Target, a recombinase-like domain-containing protein from Hyphomicrobiales (possibly a single domain of it): MSYSYPYLSPHQSRRHEPTQWQIELASAIESIFAKGAQTLDELVDGLNSSRVRPLDGGPWTADKYTKLMRELDA

Starting antibody Fv: VH: EVQLEQSGAELMKPGASVKISCKATGYLFMILFMEWIKQRPGHSLEWIGEILTYNGEAYYNEKVKGKVTFTADASSNTAYMQLSSLTSEDSAVYYCARSDIFRRYWGQGTTLTVSS VL: DIELTQSPATLSVTPGDSVSLSCRASQSSDKHHHWYQQKSHESPRLLIKYASLRQSGIPSRFSGSGSGTDFTLSINSVETEDFGVYFCQQKNGDLKTFGGGTKLDIK

The starting design covered a mostly helical site. Its heavy chain lay against a hydrophobic surface that included the target's L25, A26, F33, L40, Y65 and M69, while both chains met the charged C-terminal stretch from R70 to A74. Below, H: and L: mark the binder's heavy and light chains, each numbered sequentially, and unprefixed residues belong to the target. All structures and effects on binding were computed, and none was tested experimentally.

The variant L:L53F ranked about level with the starting design and was not kept. The leucine, in CDR-L2, had rested against H16 and P18. The phenylalanine could not be placed reliably, so its contacts offered no explanation.

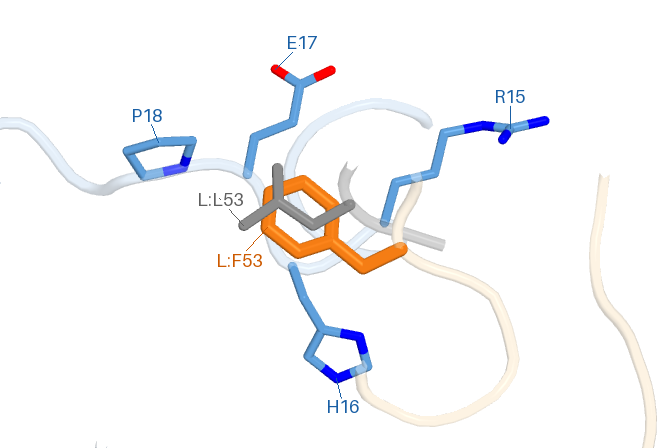
L:L53F near target H16 and P18, with the old side chain in gray, the new one in orange and target residues in blue. These views use one predicted model apiece and draw its polar contacts as dashes; the text counts only contacts that most of the models share.

With H:I31A in CDR-H1 and H:R104K in CDR-H3 together, the design ranked higher and became the best design so far. H:I31 had touched F33, L40, L43 and Y65, whereas the alanine made no stable contact. H:K104 preserved the arginine's salt bridge to D73 and added a hydrogen bond to the A74 backbone. L:K91 also gained a bond to the D73 backbone, while L:Y50 lost its bond to that of L72. A better grip on the C-terminus may have outweighed the lost packing, but neither edit was tried alone.

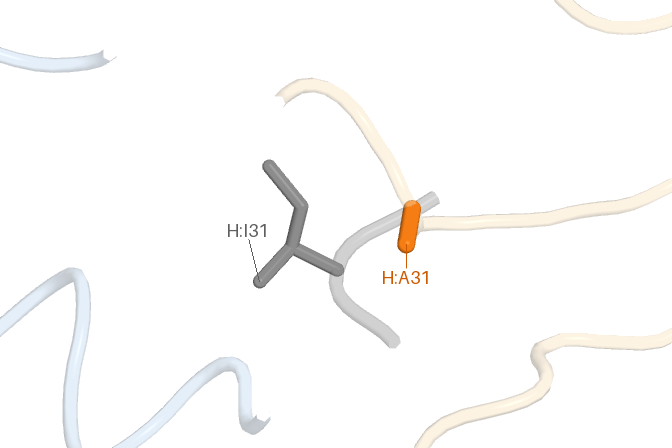
H:I31A, with the old binder overlaid on the new pose and no target residue close enough to draw.

H:L52I, in CDR-H2, left the ranking essentially unchanged and was dropped. The leucine had only grazed T66 and R70, and the isoleucine packed against both. The pose shifted, and L:Y50 traded a backbone hydrogen bond at E71 for one at L72. The closer packing brought no net predicted benefit.

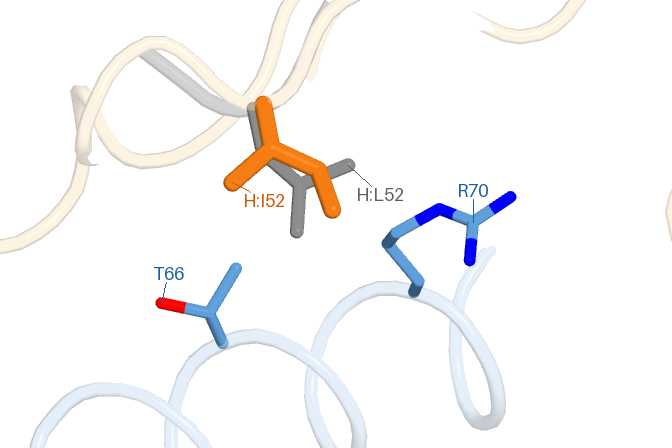
H:L52I beside T66 and R70, with the old binder overlaid on the new pose.

A variant combining H:M30F in CDR-H1 with the framework edit L:K49M also ranked about the same, and neither edit was retained. H:M30 had brushed F33, and the phenylalanine found no lasting partner. L:K49 had hydrogen-bonded to the L72 backbone and packed against A74, but methionine, which has no side-chain donor, only skimmed them. In the shifted pose D73 lost its bonds to H:S99 and H:K104 and gained a salt bridge to L:K91, which may have compensated.

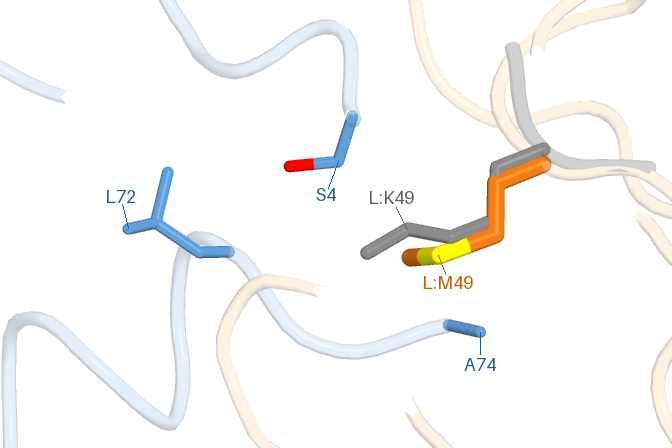
L:K49M near L72 and A74, with the old binder overlaid on the new pose.

H:F33P ranked higher and was carried forward. This CDR-H1 phenylalanine had lain against M69 and D73, and the proline sat against T66 and R70 instead. As the binder moved, H:Y27 picked up the target's F33 and a hydrogen bond to Y65, and H:L28 reached T39. A compact, rigid residue probably let the loop settle more closely against the target.

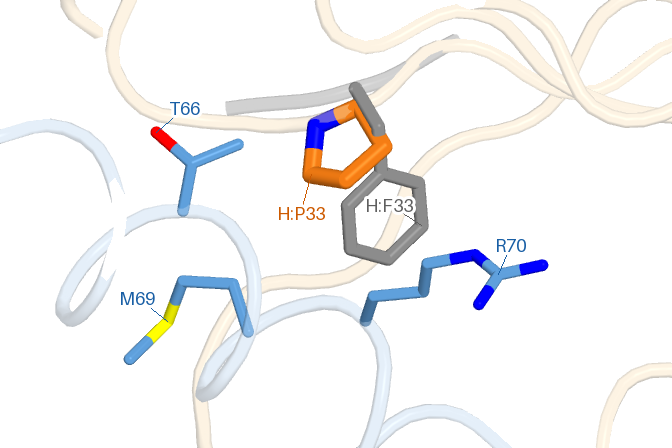
H:F33P beside T66, M69 and R70, with the old binder overlaid on the new pose.

The neighboring CDR-H1 edit H:F29Y ranked far lower than the best design so far and was discarded. Neither ring had a stable contact with the target. Even so, the pose moved, breaking the H:Y27 hydrogen bond to Y65 and the contacts of H:L28 with T39 and H:M30 with L40. The phenylalanine may support the loop from within, where an added hydroxyl would be hard to accommodate.

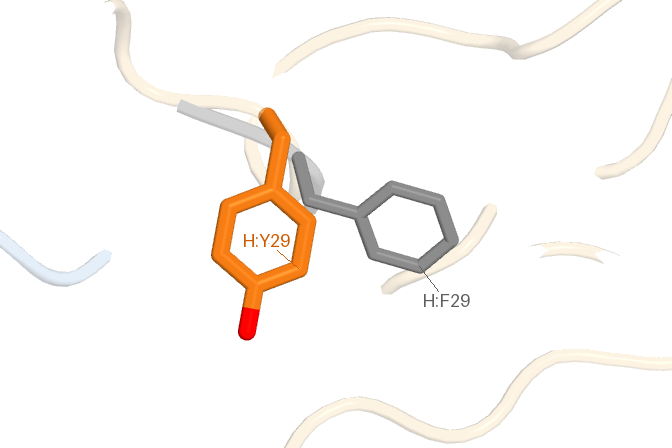
H:F29Y, with no target residue close enough to draw.

Next came H:L28I, which ranked higher and became the best design so far. The leucine had contacted F33, Q38 and T39. Isoleucine kept these and extended to L40 and L43, although L:D94 lost its packing against R70. Since the two side chains are isomers, the gain probably came from shape, with the β-branched one fitting this hydrophobic patch better.

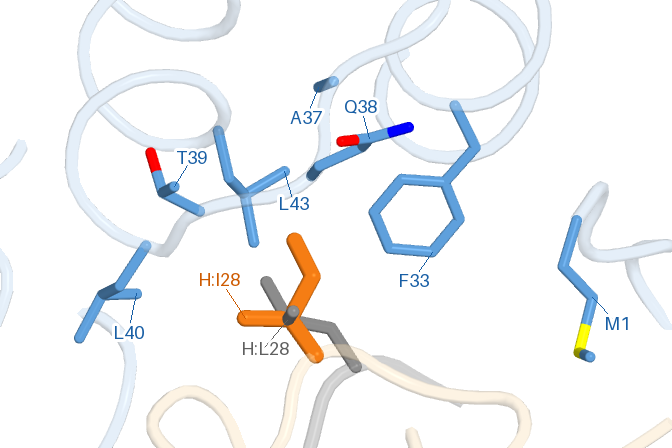
H:L28I among F33, Q38, T39, L40 and L43.

Pairing H:L32F with H:L52I gave a variant that ranked lower, so both were left out. In CDR-H1, H:F32 added the target's F33 to the M69 contact the leucine had made. H:I52 touched T66 and R70, where H:L52 had by then been touching T66 and K67. Meanwhile H:Y27 lost both F33 and its bond to Y65, and H:I28 lost L40. The new ring may have displaced its neighbors, though this variant alone could not separate the edits.

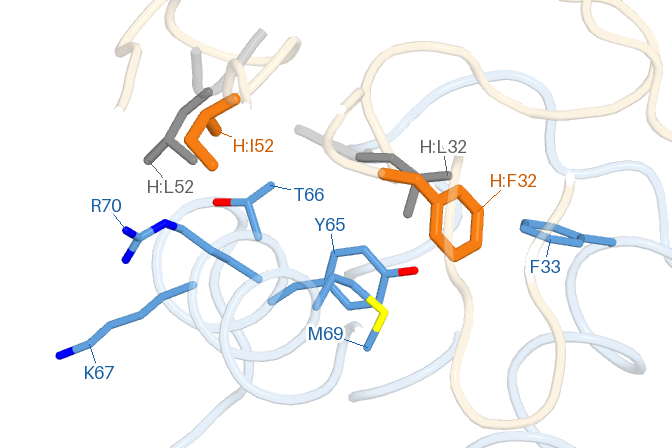
H:L32F and H:L52I near F33, Y65, T66, K67, M69 and R70.

L:L53Y made no real difference to the ranking and was not adopted. The leucine was now only just in reach of H16, and the tyrosine lay against P18. Elsewhere, H:K104 regained its bond to the A74 backbone while H:S99 lost its bond to D73. As with phenylalanine, an aromatic ring at this edge of the site offered no predicted advantage.

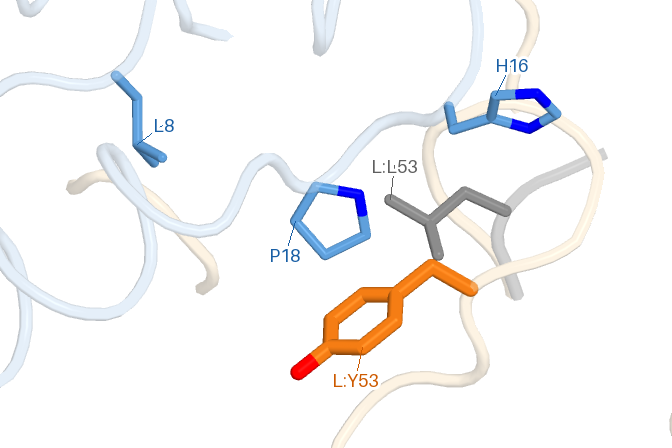
L:L53Y near L8, H16 and P18.

On its own, H:L32F ranked lower and was set aside. The ring again reached F33 as well as M69, but the pose shifted, H:Y27 lost its hydrogen bond to Y65, and H:I28 came away from L40 and L43. This edit was therefore enough to account for the earlier pair's decline. Extra bulk here seemed to cost the rest of the loop more than it added.

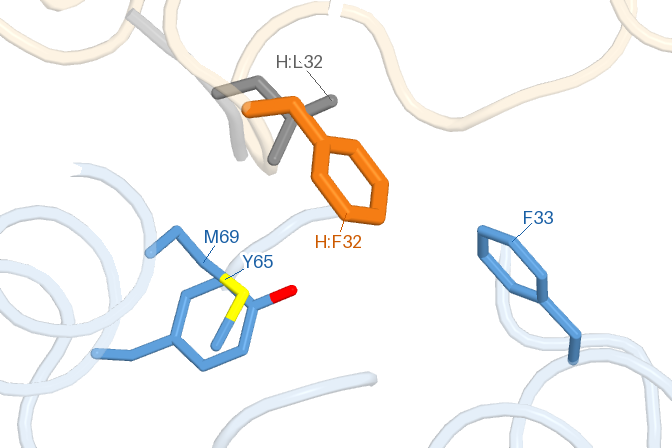
H:L32F beside F33, Y65 and M69.

The ranking fell far lower with H:E50Y, which was rejected. This CDR-H2 glutamate had formed a salt bridge with R70, while also lying close to the like-charged D73. Tyrosine still packed against R70 but could not pair with its charge, and H:Y59 lost its own R70 contact. The salt bridge was probably worth much more than any relief from repulsion.

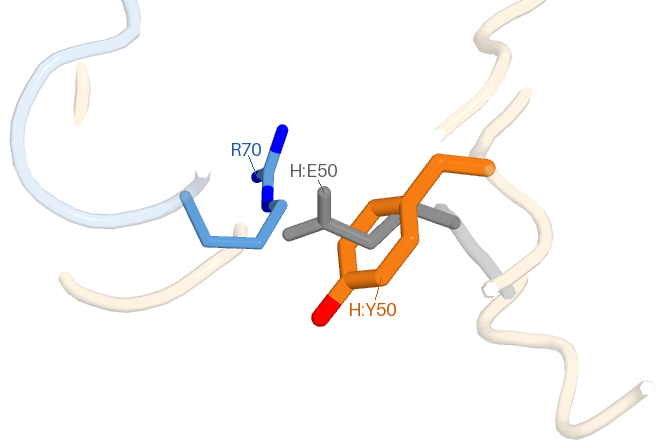
H:E50Y beside R70.

L:D30S ranked on a par with the best design so far and was not kept. Neither side chain at this CDR-L1 position engaged the target consistently, which may be why removing the charge mattered little.

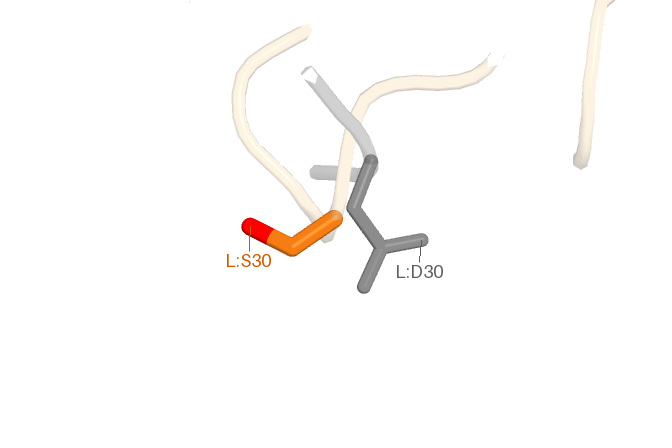
L:D30S, with no target residue close enough to draw.

In the same loop, L:H32K neither raised nor lowered the ranking appreciably and was dropped. The histidine had made marginal contact with E71. The lysine formed no salt bridge with that glutamate and merely brushed H16.

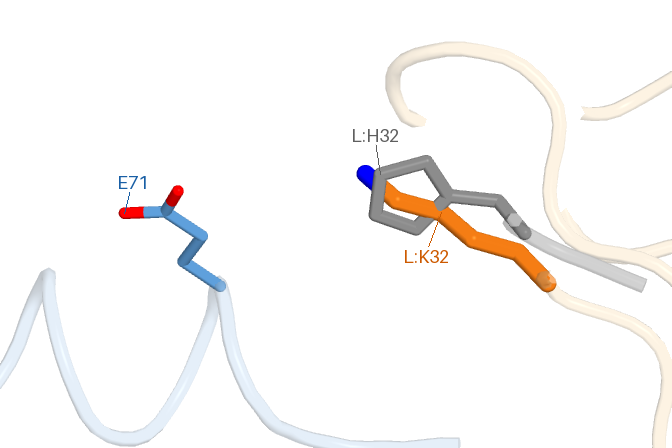
L:H32K near E71.

H:R103E, a charge reversal in CDR-H3, ranked lower and was not retained. The arginine had lain against P6, and the shorter glutamate held no contact. The lost packing may explain the drop, and another acid in a loop that binds D73 may also have been unfavorable.

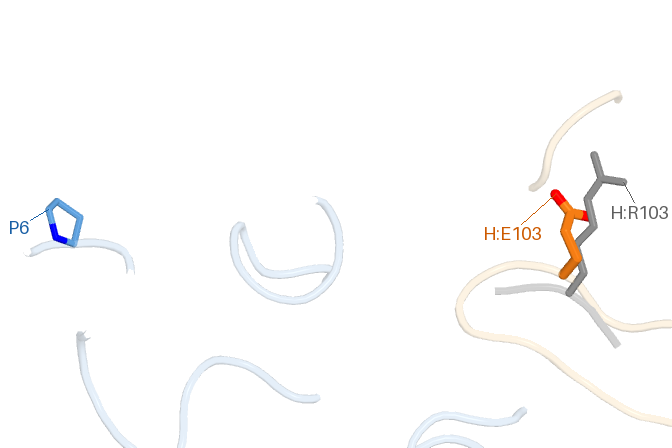
H:R103E near P6.

Together, H:Y54W in CDR-H2 and L:Y50F in CDR-L2 ranked far lower, and both were discarded. H:Y54 had packed against L40, A62, D63 and T66 and hydrogen-bonded to D63, whereas tryptophan kept only L40 and T66. L:F50 touched L8 and L72 but could not make the tyrosine's bond to the L72 backbone. H:I28 and H:M30 also lost L40. Each edit removed a bonding hydroxyl, and their shares of the loss remained unresolved.

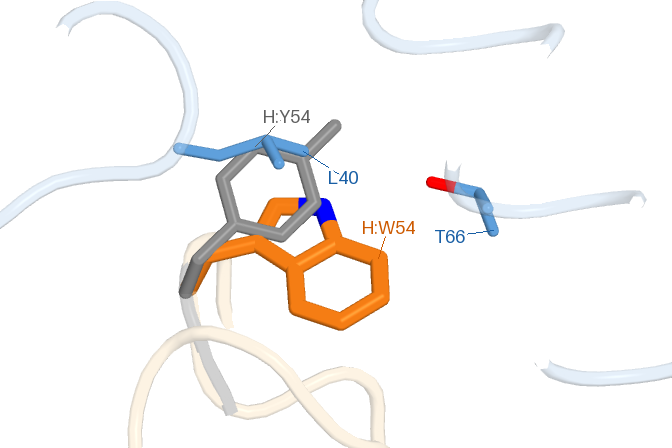
H:Y54W beside L40 and T66, with the old binder overlaid on the new pose.

The best design overall carried H:L28I, H:I31A, H:F33P and H:R104K. It ranked far higher than the start, and its interface was predicted with moderate confidence.

Final design: VH: EVQLEQSGAELMKPGASVKISCKATGYIFMALPMEWIKQRPGHSLEWIGEILTYNGEAYYNEKVKGKVTFTADASSNTAYMQLSSLTSEDSAVYYCARSDIFRKYWGQGTTLTVSS VL: DIELTQSPATLSVTPGDSVSLSCRASQSSDKHHHWYQQKSHESPRLLIKYASLRQSGIPSRFSGSGSGTDFTLSINSVETEDFGVYFCQQKNGDLKTFGGGTKLDIK

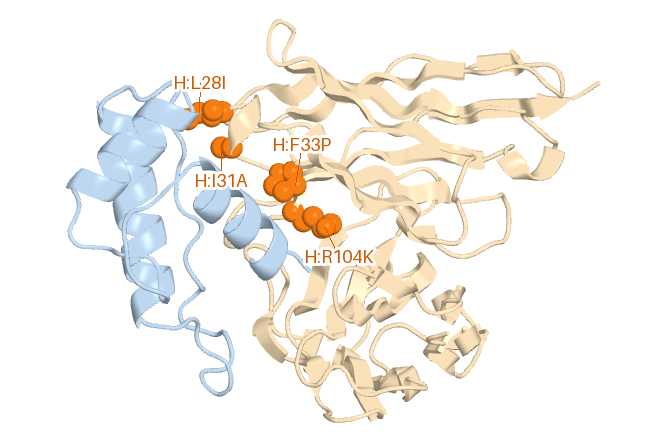
The final complex, with the target in pale blue, the binder in pale orange and side chains that differ from the start as orange spheres.

Against this target, the predictions favor a closely fitted CDR-H1: a β-branched hydrophobe at H:28 for F33, L40 and L43, a leucine-sized residue at H:32 for M69, and a compact proline at H:33 against T66 and R70. Alanine at H:31 was favored only as tested, alongside lysine at H:104. H:I101 and H:F102 covered the nonpolar surface around P18, L25, A26 and L72, though neither was varied.

At the C-terminus, the models favor complementary charges, with an acid at H:50 for R70, joined by L:D94, and lysines at H:104 and L:96 for D73. They also support keeping arginine at H:103 and the tyrosines at H:54 and L:50, although those two were only replaced together. Edits at L:30, L:32, L:53 and H:52 offered no predicted gain. The predictions argue against a hydroxyl on the H:29 ring, aromatic bulk at H:32, an acid at H:103, and giving up the H:E50 salt bridge to R70.